# Side-chain variants of a nanobody against a bacterial DUF433 protein

The starting design is a nanobody (VHH) modelled against a largely helical surface of a bacterial DUF433 domain-containing protein. Every statement about binding rests on a predicted interface, so structures and outcomes alike are computed, not measured.

Target sequence, possibly one domain of the protein: MTTKSDVIVSDPELMGGTPVFRGTRVPIKNLIDYLEAGDSLDTFLDHFPSVTKQDAISVLELAKEMLITYAHPA

Starting design: QLQLVESGGGLVQAGGSLRLSCTASGSSLYMGWFRQGPGKEREFVASILIGGGRTYYVDSVKGRFTISRDNAKNTLYLQMNSLKSEDTAVYYCAALRFADGEFVLHWGKGTRVTVSS

Co-folded model of the target and the binder:
């Protein structure tokens, strides 16, 4: 079972270490920018078809869990 | 650096209402409210997802508090109704941003709410 933390990849050899969805060159920031602009998740996935819906949802769930449980300071 | 400024705190009688506001200097994926009562640890109160409108509440405030957000103004609100003495706390605005491969939680300075009996 893939843990939700495995979905975000930051490899210095890939786009200068830009955090991307695993197996893609699509930045995590792109999902956030779409949602901040008022676009739906489905619109984002349509524009970045290499990103699976499951992986996009996993990133949102990770963020929610961090906020709700009051994660320790990094 | 993201800046968060809370307002709207004050003294209110039990059973009363207050509306807190938090203005952010930029957008965030999630925003929320935490509170710290006298002699207690900071605790989660409510959160809201940008764009999706999804909300979460701690059980002790469900049905009494409503979180909302004006994305155009980067402003977060907490409508607090049916206030109880147990709600007395410093209320902190929080924002979750994604930066440098990590989700990072940013905090405001807080606004004091005192509920008198």
């Amino acid at each position: 079972m893939t843990t939700k933390s495995d979905v975000i990849v930051s490899d210095p050899e890939l786009m200068g270490g830009t955090p991307v969805f695993r197996g893609t060159r699509v930045p995590i920031k792109n999902l956030i920018d779409y949602l901040e602009a008022g676009d739906s998740l489905d619109t984002f996935l349509d524009h970045f078809p290499s990103v699976t819906k499951q992986d996009a949802i996993s990133v949102l769930e990770l963020a929610k869990e961090m906020l709700i449980t009051y994660a320790h300071p990094a | 650096q993201l800046q968060l400024v809370e307002s709207g705190g004050g003294l209110v009688q039990a059973g009363g209402s207050l509306r807190l506001s938090c203005t952010a200097s930029g957008s965030s994926l999630y925003m929320g409210w935490f509170r710290q009562g006298p002699g207690k640890e900071r605790e989660f109160v409510a959160s809201i997802l940008i764009g999706g409108g999804r909300t979460y509440y701690v059980d002790s405030v469900k049905g009494r508090f409503t979180i909302s957000r004006d994305n155009a103004k980067n402003t977060l609100y907490l409508q607090m109704n049916s206030l109880k003495s147990e709600d007395t706390a410093v209320y902190y605005c929080a924002a979750l941003r994604f930066a440098d491969g990590e989700f990072v939680l940013h905090w405001g300075k807080g606004t004091r709410v005192t509920v008198s009996s």

Numbering runs sequentially along each chain, without an antibody scheme. In the binder's first loop, CDR1, Ser27 hydrogen-bonds to target Glu36, while Leu29 and Tyr30 lie along the target helix that includes Leu60 through Ile68. Binder Phe34, Phe44 and Tyr56 meet the same helix, as do Leu96 and Phe103 from CDR3. Around them, binder Ile50 in CDR2 rests on target Glu36, binder Phe98 covers a nonpolar patch around target Ile28, and binder Leu105 meets target Tyr70. This is the first working design, and each design is made from, and compared with, the working design current at that point.

## Leu96→Tyr

Leu96→Tyr on the binder lowers predicted binding relative to the working design. Leucine, at the start of CDR3, sits against target Ala63, whereas the tyrosine variant has no reliable modelled placement. A larger ring with a polar tip may fit poorly so close to the helix. Leu96 stays.

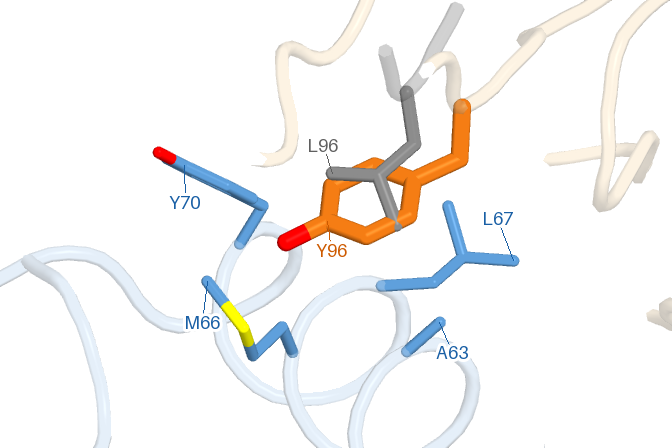
Leu96→Tyr, with the old side chain in gray, the new one in orange, and target Ala63, Met66, Leu67 and Tyr70 in blue. Dashes in these pictures mark polar contacts in a single prediction; the text counts only contacts that most of the models share.

## Tyr30→Phe/Ile50→Val

In the Tyr30→Phe/Ile50→Val variant, the predicted interaction with the target weakens. Binder Tyr30 hydrogen-bonds to the backbone of target Leu60 and lies against Ala63, Lys64 and Leu67, while binder Ile50 touches target Glu36. Phenylalanine lacks the bonding hydroxyl and valine has less reach, but the complex is uncertain, and this design alone cannot separate the two effects. Neither mutation is kept.

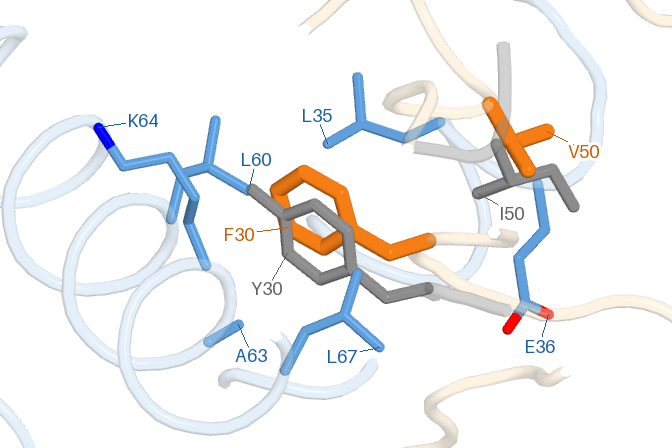
Tyr30→Phe/Ile50→Val with target Leu35, Glu36, Leu60, Ala63, Lys64 and Leu67.

## Ser28→Tyr/Phe98→Tyr

The modelled grip of the Ser28→Tyr/Phe98→Tyr variant loosens. Binder Ser28 only grazes target Glu36, while binder Phe98 nestles among target Ile8, Pro19, Ile28 and Ile32. Neither tyrosine can be placed with confidence. Extra bulk in CDR1, a hydroxyl in a nonpolar patch, or both could be responsible, and the pair is dropped.

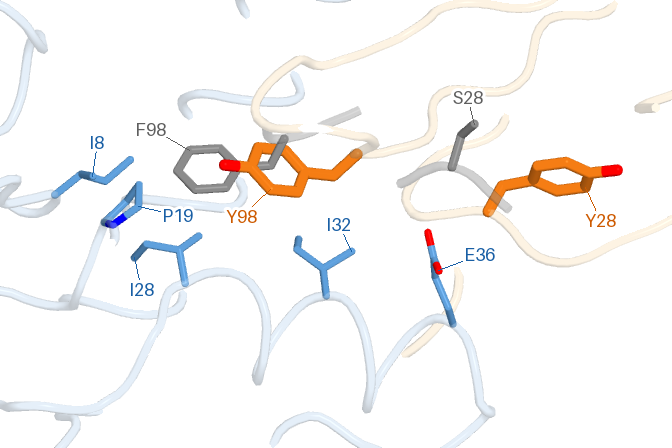
Ser28→Tyr/Phe98→Tyr with target Ile8, Pro19, Ile28, Ile32 and Glu36.

## Phe103→Val

With Phe103→Val on the binder, predicted binding goes down. The CDR3 phenylalanine spans target Val59, Leu62, Ala63 and Met66, and no dependable arrangement emerges with valine. Although also hydrophobic, valine is probably too short to cover this stretch of helix. The working design keeps Phe103.

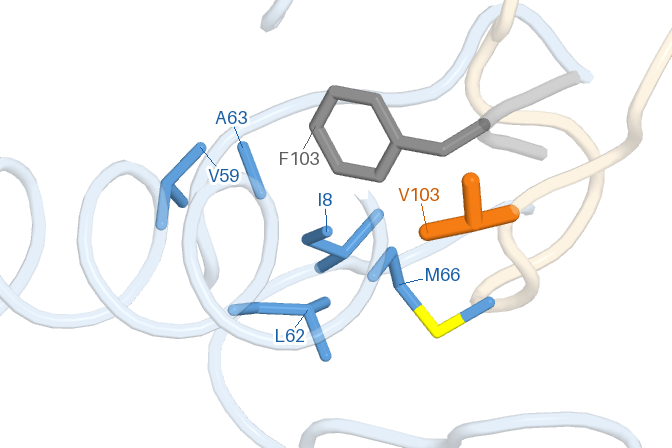
Phe103→Val with target Ile8, Val59, Leu62, Ala63 and Met66.

## Ile50→Lys/Phe103→Met

In the Ile50→Lys/Phe103→Met variant, the computed interaction is weaker. Lysine could in principle pair with target Glu36, which Ile50 touches, but the model is too uncertain to show this. Methionine replaces the rigid ring over target Ala63 and its neighbours with a flexible chain. Either mutation could account for the loss, and neither carries forward.

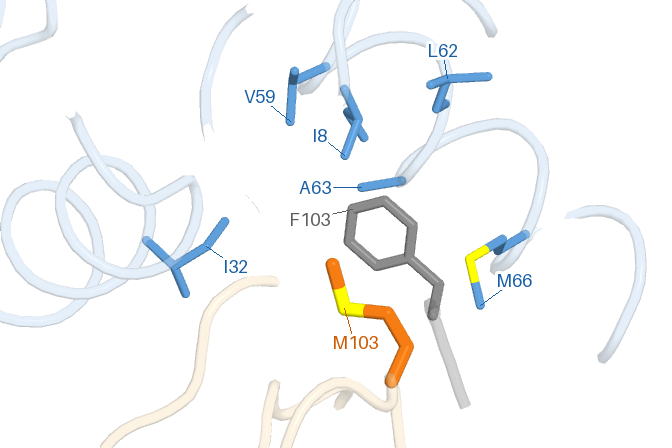
Phe103→Met with target Ile8, Ile32, Val59, Leu62, Ala63 and Met66.

## Ile50→Val

The predicted grip of the Ile50→Val variant neither tightens nor loosens. The shorter side chain gives up contact with target Glu36 and just brushes Leu35, so that contact appears dispensable. This points to Tyr30→Phe, with its missing hydroxyl, as the likelier cause of the earlier paired loss. Ile50 remains in the working design.

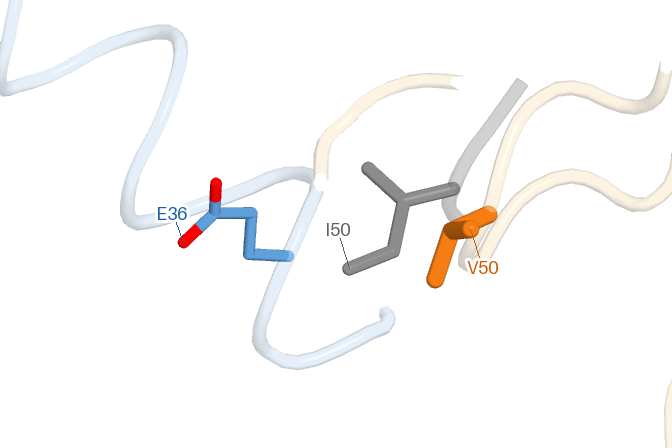
Ile50→Val beside target Glu36.

## Tyr30→Ile

Tyr30→Ile on the binder brings predicted binding below that of the working design. Isoleucine cannot reproduce tyrosine's hydrogen bond to the backbone of target Leu60, and its branched shape is probably a poor substitute for a flat ring over Ala63, Lys64 and Leu67. Its own contacts are unresolved, and the mutation is set aside.

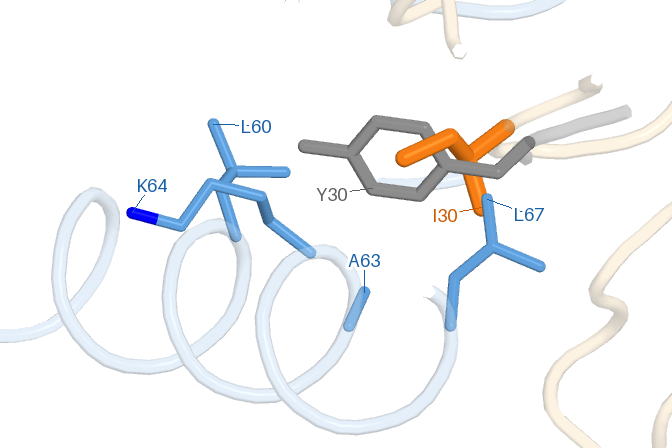
Tyr30→Ile with target Leu60, Ala63, Lys64 and Leu67.

## Tyr30→Leu

In the Tyr30→Leu variant, the interaction is predicted to weaken. Leucine branches farther from the backbone than isoleucine, yet it too yields no trustworthy complex. It lacks both the ring and the hydroxyl that tyrosine presents to the target helix, suggesting that hydrophobicity alone is insufficient here. Tyr30 stays.

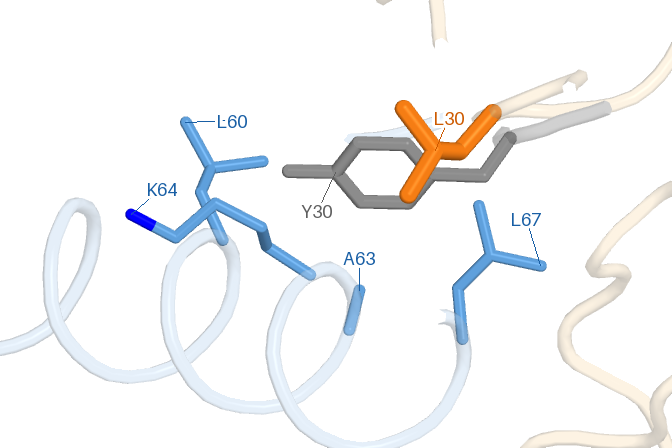
Tyr30→Leu with target Leu60, Ala63, Lys64 and Leu67.

## Asp100→Tyr

The modelled grip of the Asp100→Tyr variant is about the same. The CDR3 aspartate only skims target Pro19, and tyrosine finds no consistent partner. An aromatic ring seems to add little where it has no surface to lie on. The working design is unchanged.

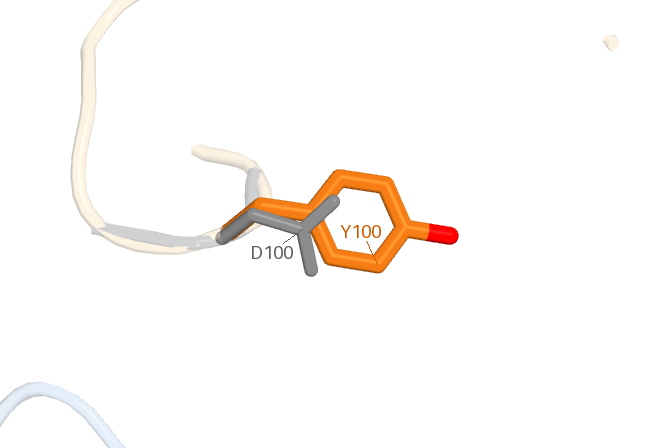
Asp100→Tyr, with no target residue near enough to be drawn.

## Tyr30→Arg

With Tyr30→Arg on the binder, predicted binding falls. Arginine can donate hydrogen bonds, but no reliable model shows it replacing tyrosine's bond to target Leu60. A flexible, charged chain probably suits the surface around target Ala63 and Leu67 less well than a ring that holds its hydroxyl in place. Tyr30 is retained.

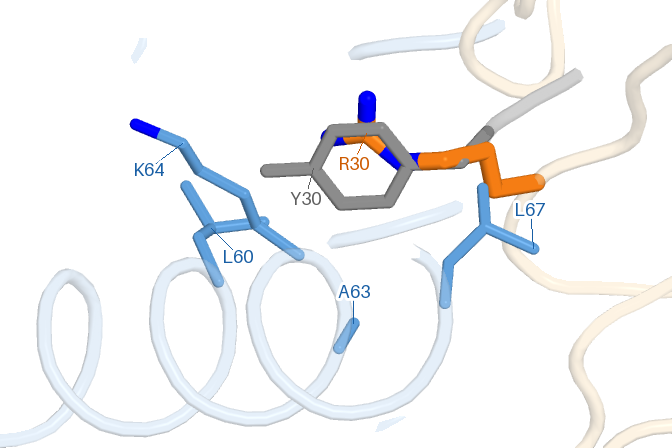
Tyr30→Arg with target Leu60, Ala63, Lys64 and Leu67.

## Phe98→Lys

In the Phe98→Lys variant, the computed interaction weakens. Phenylalanine's partners, target Ile8, Pro19, Ile28 and Ile32, are all nonpolar, and the lysine variant has no well-defined position on the target. The likely cost is bringing a charge into a patch with nothing to compensate for lost water. The mutation is not kept.

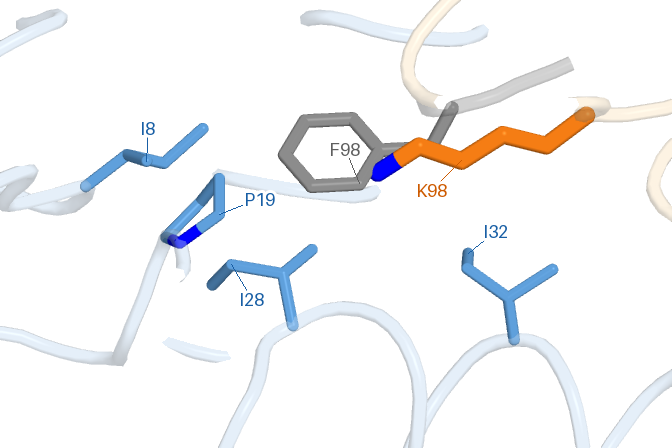
Phe98→Lys with target Ile8, Pro19, Ile28 and Ile32.

## Gly51→Ala

The predicted grip of the Gly51→Ala variant tightens. Glycine in CDR2 hardly reaches target Leu35, whereas alanine's methyl group settles against this helix residue. Elsewhere, binder Leu29 gains target Ile32 and Leu35, and binder Phe98 gains target Lys29. The binder also loses Ser27's hydrogen bond and Ile50's contact with target Glu36, along with Tyr56's contact with target Lys64. Better nonpolar packing plausibly outweighs these losses. This becomes the working design.

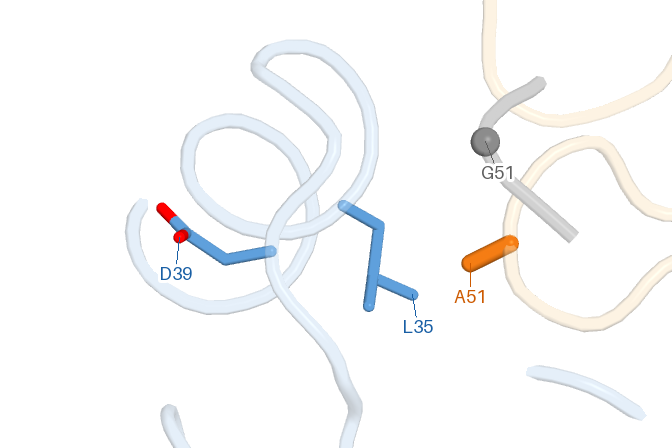
Gly51→Ala with target Leu35 and Asp39.

## Leu105→Met

Leu105→Met on the binder leaves predicted binding level with the working design. Leucine, late in CDR3, now lies against target Leu67 and Tyr70, and the similarly nonpolar methionine meets the same pair. Binder Leu96 picks up target Leu67, while binder Leu29 loses target Leu35, changes that may offset each other. The mutation is not adopted.

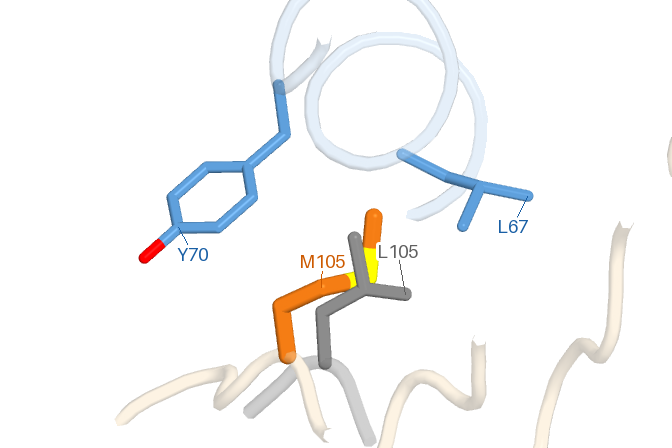
Leu105→Met with target Leu67 and Tyr70.

## Leu105→Val

In the Leu105→Val variant, the predicted interaction strengthens. Valine keeps the contacts with target Leu67 and Tyr70. Binder Leu96 gains target Leu67, as it does with methionine, but here binder Leu29 holds on to target Leu35. The compact side chain may let CDR3 settle without disturbing contacts on the other helix. Val105 joins Ala51 in the working design.

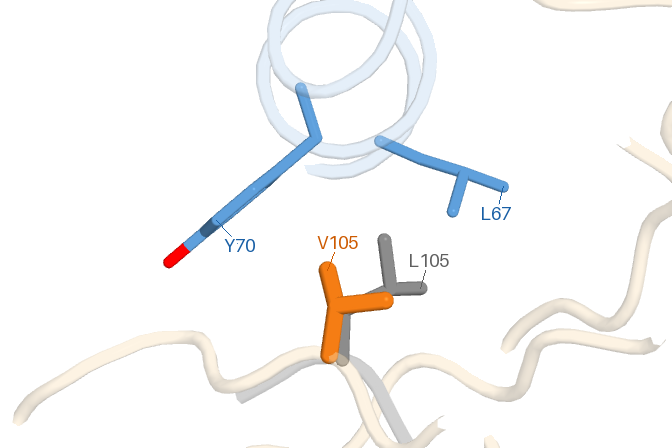
Leu105→Val with target Leu67 and Tyr70.

## Gly101→Asp

The modelled grip of the Gly101→Asp variant tightens. Aspartate in CDR3 turns a glancing contact with Pro19, in a target loop, into firmer packing. Binder Ser27 regains its hydrogen bond to target Glu36, while binder Phe98 leaves Pro19 and binder Arg54 loses a salt bridge it has been making with target Glu61. Aspartate shows no charged partner, so the benefit may come from packing or loop shape, though these mixed changes do not settle it. Asp101 carries forward.

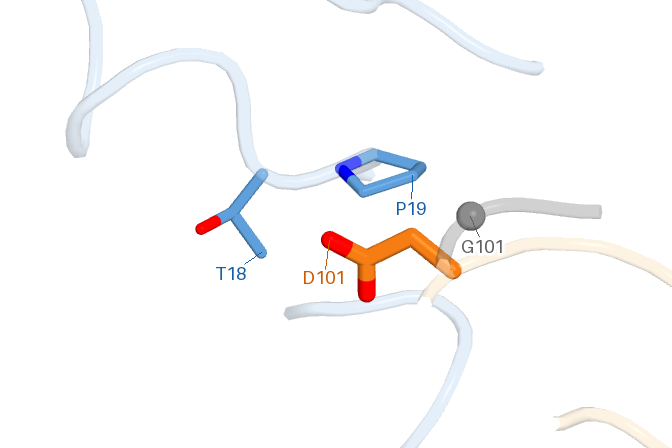
Gly101→Asp with target Thr18 and Pro19.

## Gly52→Leu/Phe98→Met

Gly52→Leu/Phe98→Met on the binder raises predicted binding above the working design. In CDR2, Leu52 lightly touches target Leu41, where glycine has no lasting contact. Met98 keeps phenylalanine's contacts with target Lys29 and Ile32, gives up Ile28, and hydrogen-bonds through its own backbone to target Glu36. Binder Ser27 shifts its bond to the backbone of Glu36, and the salt bridge between binder Arg54 and target Glu61 returns.

A flexible, uncharged chain at position 98 may let the loop approach the helix without the polarity that lysine or tyrosine brings. Neither mutation is tested alone, so the gain belongs to the pair, and both enter the working design.

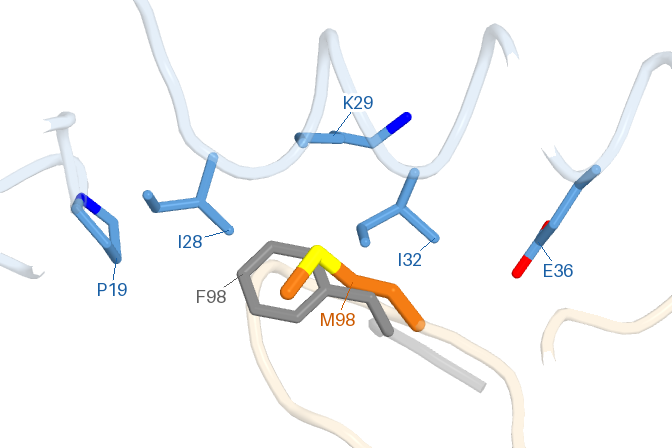
Phe98→Met with target Pro19, Ile28, Lys29, Ile32 and Glu36.

## Arg97→Lys

In the Arg97→Lys variant, the predicted interaction is preserved. Both CDR3 side chains are positively charged and make only marginal contact with target Glu36, which probably explains why the exchange matters little. Arg97 stays.

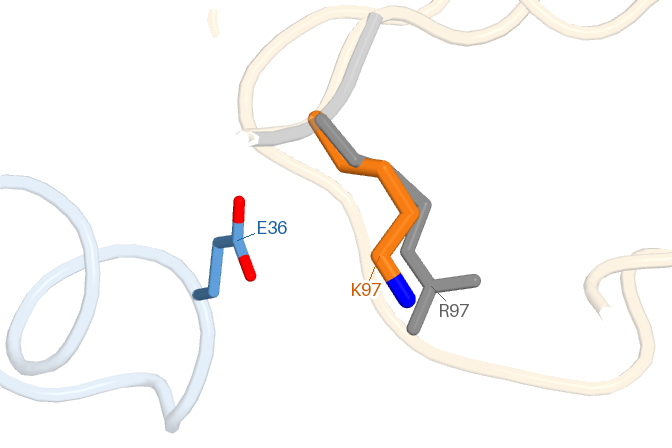
Arg97→Lys beside target Glu36.

## Gly51→Ala/Gly52→Leu/Phe98→Met/Gly101→Asp/Leu105→Val

The best design overall combines these five mutations. Its predicted binding is far better than that of the starting design, and its interface is modelled with confidence.

Final design: QLQLVESGGGLVQAGGSLRLSCTASGSSLYMGWFRQGPGKEREFVASILIALGRTYYVDSVKGRFTISRDNAKNTLYLQMNSLKSEDTAVYYCAALRMADDEFVVHWGKGTRVTVSS

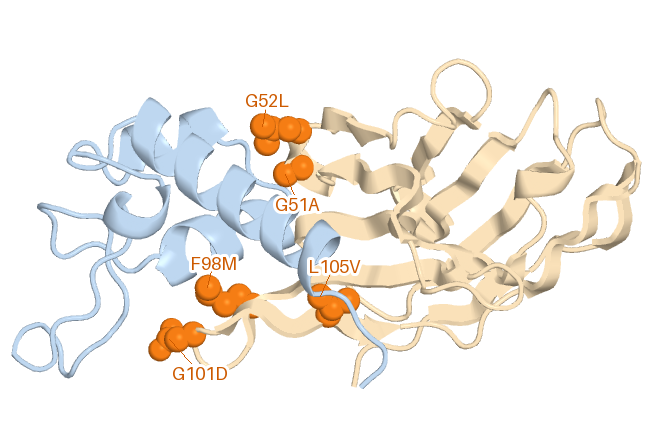
The whole final complex, with the target in pale blue, the binder in pale orange, and side chains that differ from the start as orange spheres.

## What this target wants from a binder

The predictions favor nonpolar coverage of two target helices, supported by well-placed hydrogen bonds. On the helix bearing target Ala63 and Leu67, binder position 30 prefers tyrosine, with its ring on the surface and its hydroxyl on the backbone of target Leu60. Beside it, the models favor leucine at binder position 96, phenylalanine at 103 and compact valine at 105. Binder Phe34, Arg42, Phe44, Tyr56 and Trp107 extend the footprint along this helix and into the following loop, and binder Arg54 pairs with target Glu61, although none of these positions is varied.

On the helix bearing target Ile32 and Leu35, which binder Leu29 also contacts, the predictions favor alanine at binder position 51 and methionine at 98, the latter together with leucine at 52. Binder Ser27 and the Met98 backbone hydrogen-bond to target Glu36, and binder Asp101 covers the nearby target loop at Pro19.

The predictions argue against replacing binder Tyr30, enlarging Leu96 to tyrosine, shrinking Phe103 to valine, or putting lysine's charge at position 98. Valine at 50, lysine at 97 and tyrosine at 100 make little or no contact and are tolerated, with no expected gain in binding.